Antibody substitutions against a DUF3263 domain protein

Target, a DUF3263 domain-containing protein from Actinomycetota: MTDLDTVPLTDRDRAILDFERSWWTRGGVKETAIGEELELSASRYYALLAEIMDMPAAMDHDPLLVRRLRRLRDARRRSRAAGAEAARDADAGGRP

Starting antibody Fv: VH: QVQLQQSGAELVRPGTSVKMSCKAAGYTSTKGEIGWIKQRPGHGLEWIGDIYLSDGKTNYNEKFKVKATLTADTSSVTAYMQLSSLTSEDSAIYYCTRDKSSDVDYWGQGTLVTVSA VL: DIVMTQSPSSLAMSVGQKVTLSCKSSQSLLQFLSGKDSLAWYQQKPGQSPKMLVYFASNRYSGVPDRFIGSGSGTDFTLTISSVQAEDLADYFCQQSVGHLYTFGAGTKLELK

Structure prediction before any mutation:
């Protein structure tokens, strides 16, 4: 019996997660590979990945990937916030 | 080479339904999405939704959830959009679109729908 | 929904002049997973379907002339045409793709004097 909290991943959902897991281990241009393998725009891919990674079924499918993506998202949000503050504060000074 | 061939112009009466088609010519893959965009003079472009061809999973702009129904036939690589309960507000050009390597990089020629009493 | 606001609504220019078109979003277009702003620019000539000029705010689409320059980040974006040509007479639209639903600006009409 399927619980609503365990809504299953679609074939596309799994393909997106599996591509994200394996991509960093090989060369080439990621955006080109996304288009060739999944026939999605890079922008669409990331929008879908962001939704998929919040599904309980995605955590069940690949918990290490999902935790890594969440850390990456959080780190990028912190880095941009810190960079914006530092740029605002430091741009008046020209110290080496 | 990908070309999106849309069905011809429609002249229809209020309160009826219309179904238009979008066929991917020269393209054999059943992966990917077909999107739909409405354009009225003076109102710009509105994204209606999209459908993933291989499993029929749809994604709708909330504004169009009742108005539009997206379906697909994977054997012919054809997407369909049905508009229901037509009013003059539905008179527009409707484009189908396809993404491959960047955002919306393929557009059909458009289907003109005219709703006239 | 993310509201996209374009300005000016129309603009008349002479060939060779620099044109700057503005697009502002009601929310940040930064996609944290990609680290990129999910903003595209389209050109639509009279009687034609739109065609992509720029994606990810600043990447020119294949075959687009170098005079089309996208820039900006967050909520403020610009399309610059460094030296307008006669063939650039068109409507220009910005579009966001941060979520799974796209929204478009109302457009800027570029006319030649």
């Amino acid at each position: 019996m399927t619980d609503l909290d365990t809504v299953p991943l679609t074939d596309r959902d799994r393909a997106i997660l599996d591509f994200e897991r394996s991509w960093w281990t090989r060369g080439g241009v990621k955006e080109t590979a996304i288009g060739e393998e999944l026939e999605l725009s890079a922008s669409r891919y990331y929008a879908l990945l962001a939704e998929i990674m919040d599904m309980p079924a995605a955590m069940d499918h690949d918990p290490l990937l999902v935790r890594r993506l969440r850390r990456l998202r959080d780190a990028r949000r912190r880095s941009r916030a810190a960079g914006a503050e530092a740029a605002r504060d430091a741009d008046a000074g020209g110290r080496p | 080479q990908v070309q999106l061939q849309q069905s011809g112009a429609e002249l229809v009466r209020p309160g009826t339904s219309v179904k238009m088609s979008c066929k991917a010519a020269g393209y054999t893959s059943t992966k990917g999405e077909i999107g739909w965009i409405k354009q009225r003079p003076g109102h710009g472009l509105e994204w209606i939704g999209d459908i993933y061809l291989s499993d029929g999973k749809t994604n709708y702009n909330e504004k169009f959830k009742v108005k539009a129904t997206l379906t697909a036939d994977t054997s012919s690589v054809t997407a369909y959009m049905q508009l229901s309960s037509l009013t003059s507000e539905d008179s527009a050009i409707y484009y189908c679109t396809r993404d491959k390597s960047s955002d919306v990089d393929y557009w059909g020629q458009g289907t003109l729908v005219t709703v006239s009493a | 929904d993310i509201v996209m606001t374009q300005s000016p609504s129309s603009l008349a220019m002479s060939v060779g002049q620099k044109v700057t078109l503005s697009c502002k979003s009601s929310q940040s277009l930064l996609q944290f997973l990609s680290g990129k702003d999910s903003l595209a620019w389209y050109q639509q000539k009279p009687g034609q379907s739109p065609k992509m000029l720029v994606y990810f705010a600043s990447n020119r689409y294949s075959g687009v002339p170098d005079r089309f320059i996208g820039s900006g980040s967050g909520t403020d974006f610009t399309l610059t045409i460094s030296s307008v040509q006669a063939e650039d007479l068109a409507d220009y639209f910005c579009q966001q793709s941060v979520g799974h639903l796209y929204t478009f600006g109302a457009g800027t009409k570029l006319e030649l004097k």

The site is mostly helical, with a loop at E39–S41. Initially the heavy chain meets R12, E39 and R44, while the light chain lies along Y46–M53 and reaches R76. H: and L: mark the antibody's heavy and light chains, each numbered sequentially; unprefixed residues are the target's. All structures and binding effects here come from computation, not experiment. Each variant is built on and compared with the current lead, initially the starting antibody.

1. Problem: H:K100 in CDR-H3 grazes G35 and E39–S41, and L:L30 in CDR-L1 grazes R80. Does H:K100Y/L:L30D improve predicted binding, or is it a liability? Solution: Neither; it's about neutral, and the lead stands. The tyrosine rests against G35, while the aspartate forms no salt bridge with R80.

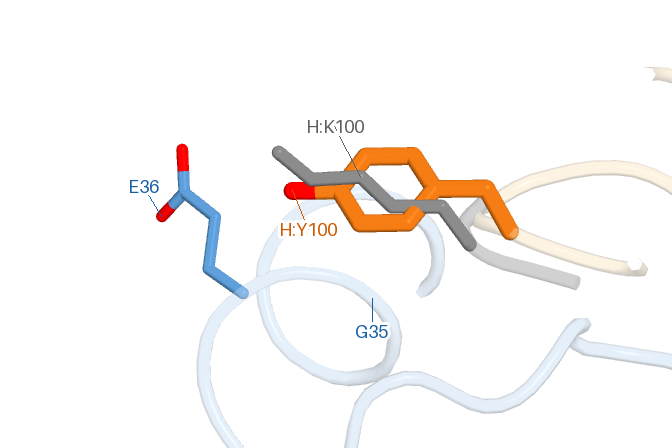
H:K100Y near G35 and E36, with the old side chain gray, the new one orange and target residues blue. Dashes in these pictures mark polar contacts in a single prediction; a bond that most other predictions lack is treated as absent in the text.

2. Problem: H:E33 in CDR-H1 forms salt bridges with R12 and R44 and touches L40; H:S102 in CDR-H3 brushes S41. Summarise the predicted binding consequence of H:E33D/H:S102D. Solution: Enhanced binding, giving a new lead. The shorter H:D33 keeps its salt bridges, and H:D102 contacts S41 and hydrogen-bonds to the A42 backbone. Hydrogen bonds also appear from H:D99 to S41, L:Y102 to R44, and between the H:K100 and L40 backbones. A closer fit seems likely, though neither substitution can be credited alone.

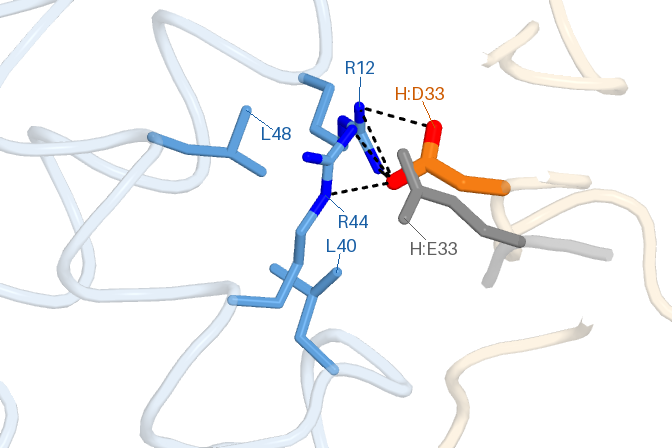
H:E33D with R12, L40, R44 and L48.

3. Problem: L:S34 in CDR-L1 lies against Y46, and L:Y102 in CDR-L3 hydrogen-bonds to R44. Predicted gain, loss or no change from L:S34L/L:Y102M? Solution: Loss; the variant is dropped. Leucine still meets Y46, but methionine, lacking a hydroxyl, lets go of R44, and the L:K36–E31 salt bridge disappears. Either substitution could be responsible.

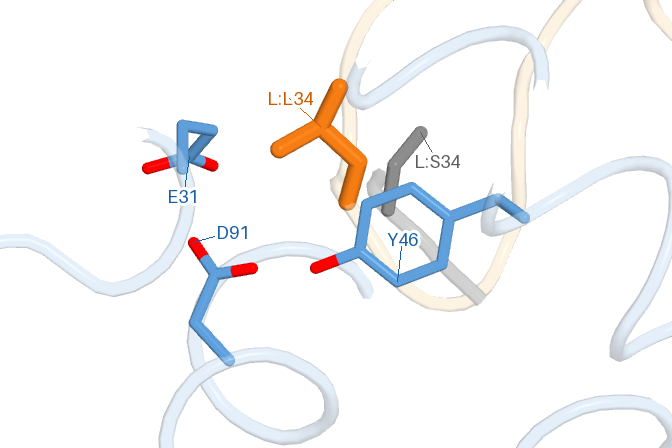
L:S34L with E31, Y46 and D91.

4. Problem: H:S101 in CDR-H3 skims G35, L40 and S41. Is H:S101D expected to improve binding, or is it a liability? Solution: It's a liability and is discarded. Aspartate only brushes S41, and the H:K100–L40 and L:H100–E51 hydrogen bonds vanish. An unpartnered charge may unsettle the loop.

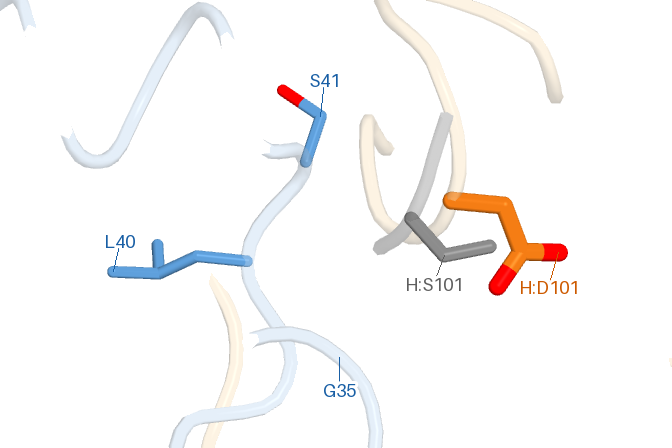
H:S101D near G35, L40 and S41.

5. Problem: L:D37 in CDR-L1 makes no lasting target contact. Summarise the modelled binding consequence of L:D37H. Solution: Essentially unaltered binding, so the lead stays. Histidine finds no partner either, which probably explains the indifference.

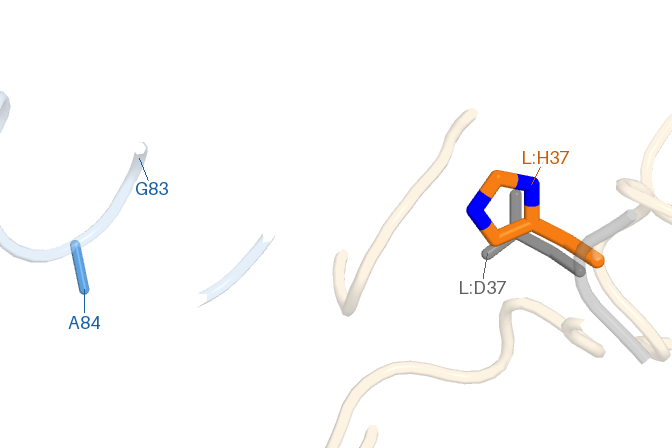
L:D37H with G83 and A84.

6. Problem: H:Y27 in CDR-H1 hydrogen-bonds to E39, and L:G99 in CDR-L3 grazes A47. Computed gain, loss or no change from H:Y27F/L:G99M? Solution: No appreciable change; neither is kept. Phenylalanine loses E39, methionine merely grazes A47, and H:K31 gains a hydrogen bond to the E37 backbone. The tyrosine's bond may be dispensable, or its loss offset.

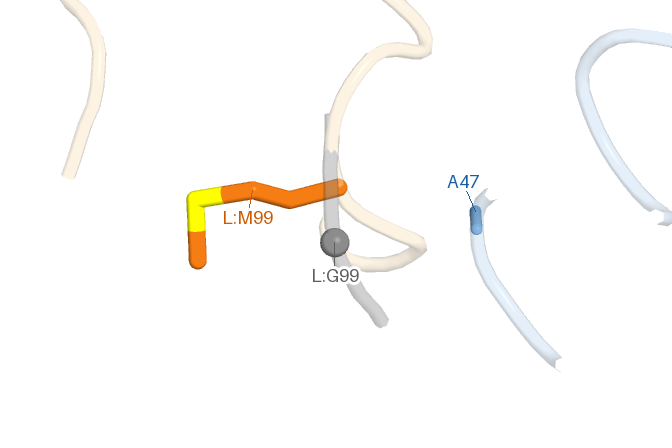
L:G99M beside A47.

7. Problem: H:D33 pairs with R12 and R44, while L:L30 brushes G83. Does H:D33W/L:L30Q improve predicted binding, or is it a liability? Solution: It's a liability, so the lead holds. Tryptophan lies against R44 but cannot form salt bridges, and glutamine only skims R80. H:D99 picks up R44, but the H:K100–L40 bond goes. The missing acid is the likelier cause, though it is not isolated.

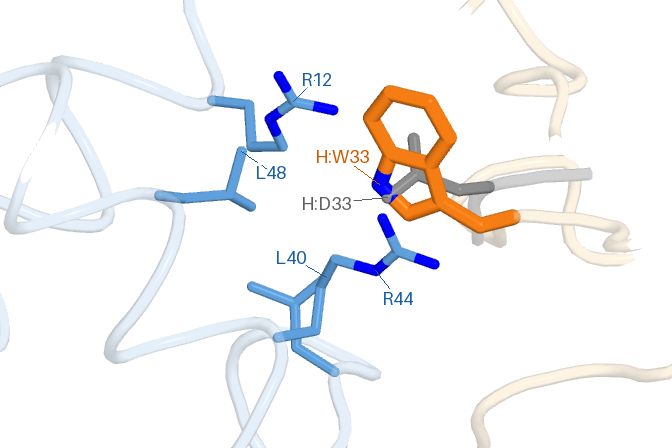
H:D33W among R12, L40, R44 and L48.

8. Problem: H:D102 sits against S41 and A42, hydrogen-bonding to the A42 backbone. Summarise the expected binding consequence of H:D102E. Solution: Roughly unaltered binding; aspartate stays. The longer glutamate loses that bond and only brushes S41, suggesting the bond is not essential.

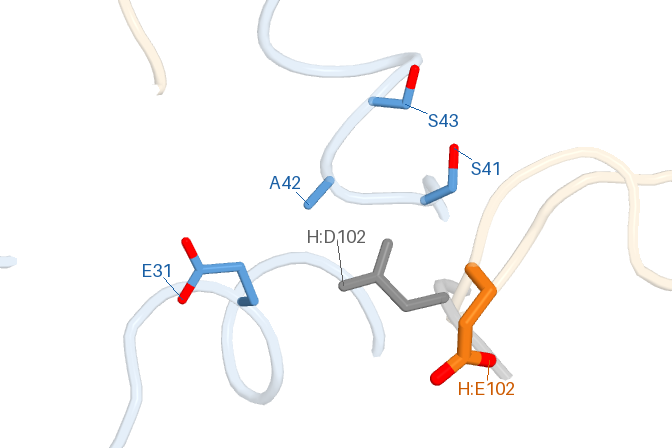
H:D102E with E31, S41, A42 and S43.

9. Problem: L:H100 in CDR-L3 touches and hydrogen-bonds to E51. Predicted gain, loss or no change from L:H100L? Solution: Gain, and this becomes the lead. Leucine nestles against A47, L48 and E51, and H:D33 settles against R44. Covering this largely nonpolar helical patch apparently outweighs an exposed hydrogen bond.

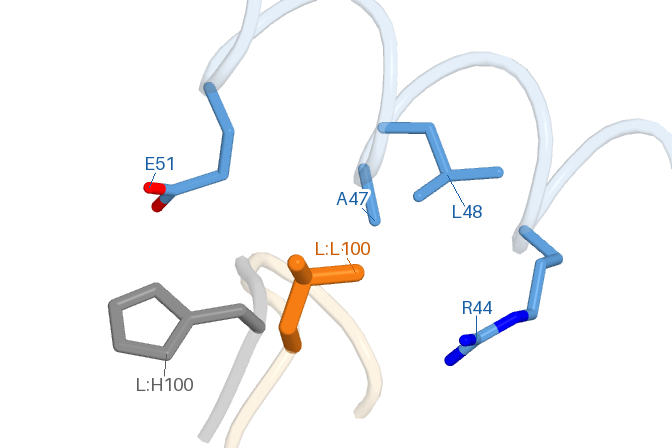
L:H100L with R44, A47, L48 and E51.

10. Problem: L:S34 still rests on Y46. Does L:S34L alone improve modelled binding, or is it a liability? Solution: It's a large liability and is rejected. Leucine keeps the Y46 contact, but neighbouring L:L33 loses M53. The extra bulk may displace CDR-L1, although the contacts hardly explain so large a drop.

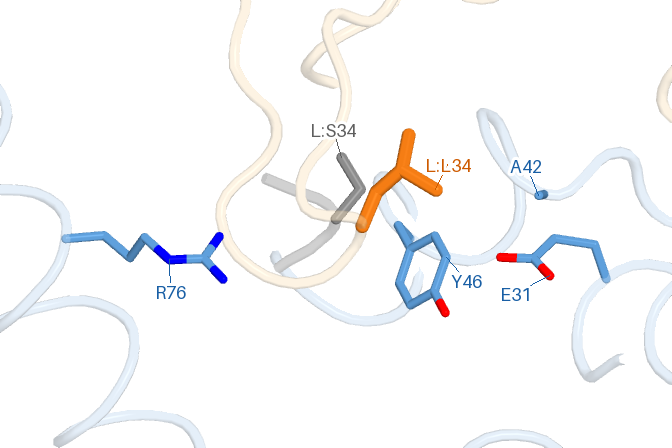
L:S34L with E31, A42, Y46 and R76.

11. Problem: H:D99 in CDR-H3 hydrogen-bonds to the side chain and backbone of S41 and touches R44; L:Q31 in CDR-L1 lies on Y46. Summarise the predicted binding consequence of H:D99H/L:Q31N. Solution: Reduced binding; neither is retained. Histidine only skims E39–S41, and the shorter asparagine scarcely reaches Y46. Either loosening could matter, and a new L:S28–R80 hydrogen bond seems not to compensate.

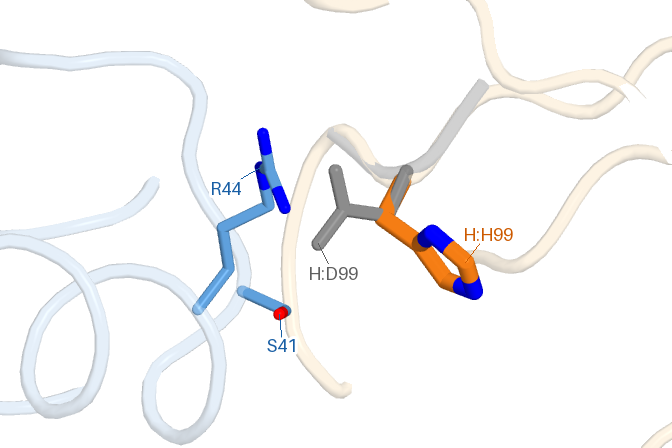
H:D99H beside S41 and R44.

12. Problem: H:K31 in CDR-H1 touches E39 and hydrogen-bonds to the E37 backbone; H:K100 bonds to L40 backbone to backbone. Expected gain, loss or no change from H:K31R/H:K100Y? Solution: Little change, leaving the lead in place. Both bonds survive, arginine adds a salt bridge to E39, and tyrosine leans on E39. That glutamate already pairs with H:R98 in the starting design, so another cation may add little.

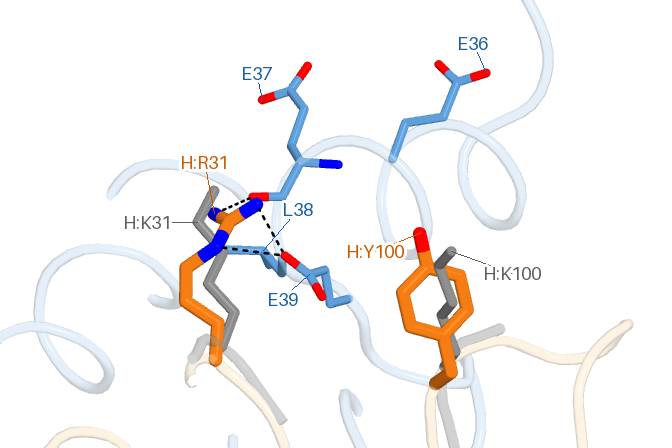
H:K31R/H:K100Y alongside E36, E37, L38 and E39.

13. Problem: H:D105 in CDR-H3 has no lasting target contact, and L:S97 in CDR-L3 hydrogen-bonds to S43. Does H:D105H/L:S97L improve predicted binding, or is it a liability? Solution: It improves binding, and both are carried forward. Histidine brushes S41, while leucine holds S43 through its own backbone. L:Q31 and L:S38 gain hydrogen bonds to S43 as H:D99 releases its hold on S41. The network around S43 may explain the gain, but the substitutions' shares are unknown.

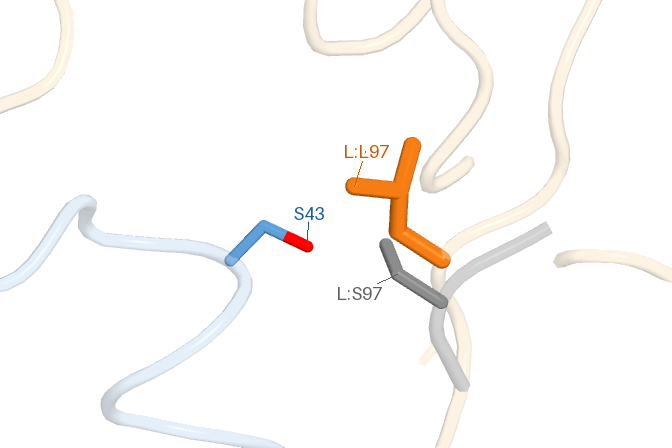
L:S97L beside S43.

14. Problem: H:D33 bridges R12 and R44; H:K100 touches E39 and bonds to the L40 backbone. Summarise the computed binding consequence of H:D33T/H:K100R. Solution: Reduced binding, so the lead stays. Threonine touches R44 without salt bridges, and arginine only grazes L40 and S41. The H:D102–A42 and L:L97–S43 bonds go, although H:D99 regains S41. As in variant 7, removing the acid is a plausible but unproven cause.

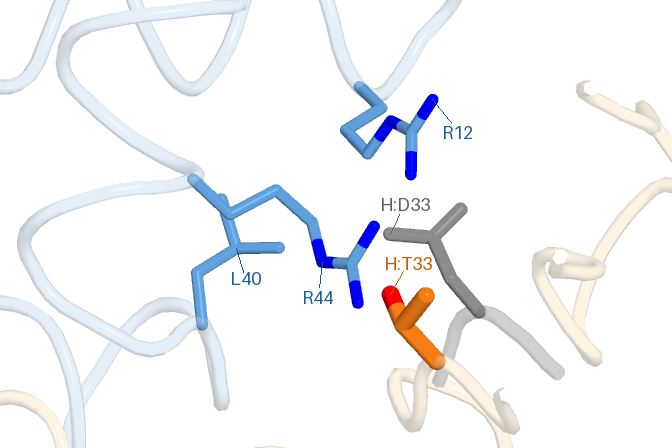
H:D33T with R12, L40 and R44.

15. Problem: H:D99 now only skims E39–S41. Predicted gain, loss or no change from H:D99P? Solution: Loss; aspartate remains. Proline presses against those residues and H:Y52 gains a bond to the L38 backbone, but H:K100 loses both E39 and its L40 backbone bond. The rigid ring probably reshapes CDR-H3 unfavorably despite the added contact.

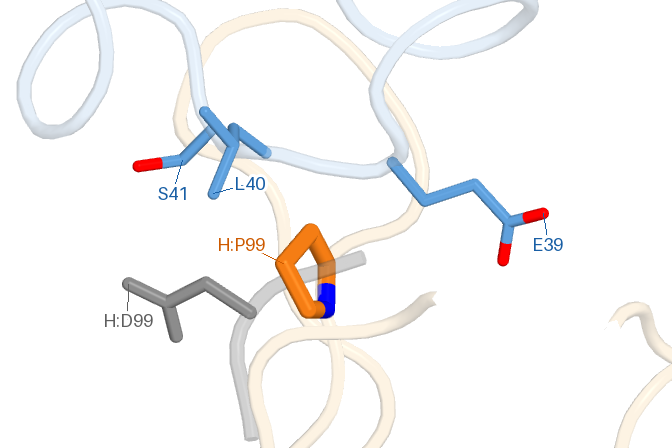
H:D99P against E39, L40 and S41.

16. Problem: L:F56 in CDR-L2 covers A42 and S43. Is L:F56R expected to improve binding, or is it a liability? Solution: Neither; it's about neutral and is not adopted. Arginine keeps A42, L:Q31 shifts its packing from Y46 to S43, and the L:K36–E31 salt bridge is lost. An aromatic ring seems optional here.

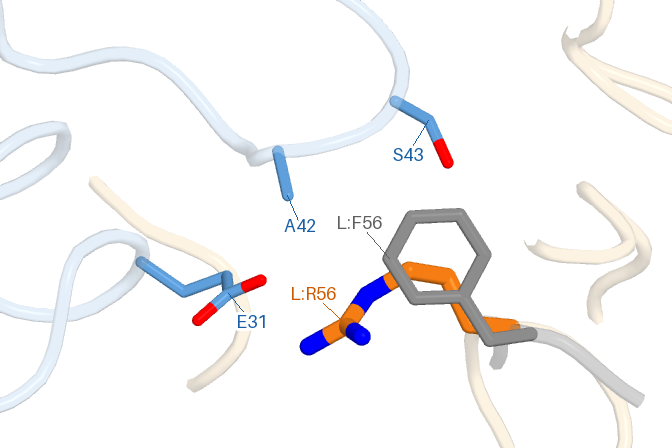
L:F56R with E31, A42 and S43.

17. Problem: L:S28 in CDR-L1 touches R80, and L:L100 lies against A47, L48 and E51. Summarise the predicted binding consequence of L:S28N/L:L100Y. Solution: Reduced binding; the variant is set aside. Asparagine keeps R80, but tyrosine contacts only E51. Like histidine, it may fit A47 and L48 less well than leucine, though the asparagine could contribute.

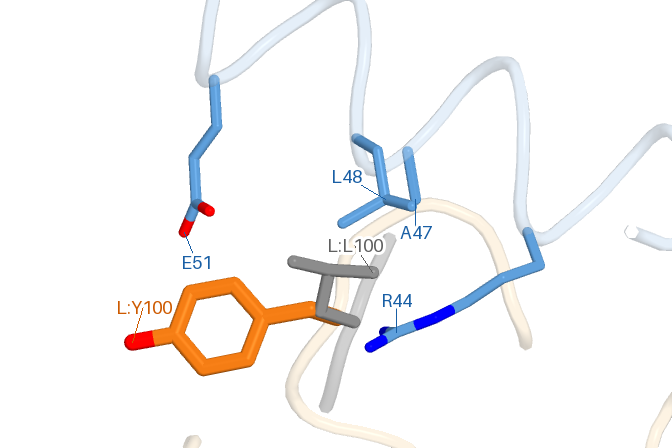
L:L100Y with R44, A47, L48 and E51.

The best design is variant 13, carrying H:E33D/H:S102D/H:D105H/L:S97L/L:H100L. It has a confidently modelled interface and is predicted to bind far better than the start.

Final sequence: VH: QVQLQQSGAELVRPGTSVKMSCKAAGYTSTKGDIGWIKQRPGHGLEWIGDIYLSDGKTNYNEKFKVKATLTADTSSVTAYMQLSSLTSEDSAIYYCTRDKSDDVHYWGQGTLVTVSA VL: DIVMTQSPSSLAMSVGQKVTLSCKSSQSLLQFLSGKDSLAWYQQKPGQSPKMLVYFASNRYSGVPDRFIGSGSGTDFTLTISSVQAEDLADYFCQQLVGLLYTFGAGTKLELK

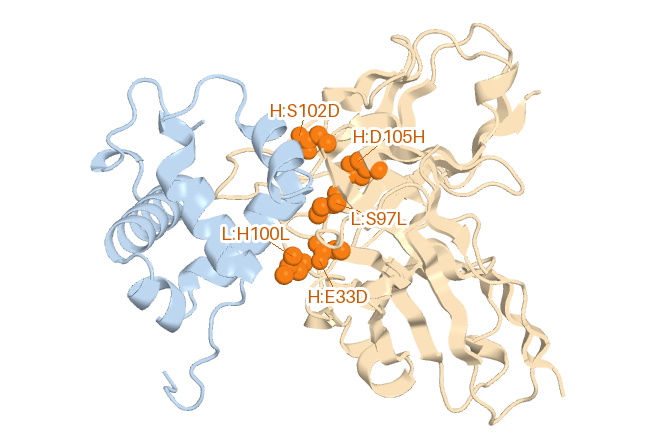
The final complex, with the target pale blue, the antibody pale orange and side chains that differ from the start as orange spheres.

For this target, the predictions favor an acid at H:33 facing R12 and R44, with H:D50 and L:Y102 also holding R44. They favor leucine at L:100 over A47 and L48, the only gain traced to a single substitution. The favored design also places L:L33 on Y46, L49, A50 and M53, L:F32 on R73 and R76, and H:R98 opposite E39, though these positions were never varied. Backbone bonding of H:K100 to L40 and a polar network at S43, involving L:Q31, L:S38 and the L:L97 backbone, complete the arrangement.

The predictions argue most strongly against replacing the small serine at L:34 with leucine, and also against aspartate at H:101 or proline at H:99. On evidence from paired substitutions, they disfavor a neutral residue at H:33, histidine at H:99 and tyrosine at L:100. The alternatives tried at L:37, L:56 and H:102 in variants 5, 16 and 8 make little predicted difference.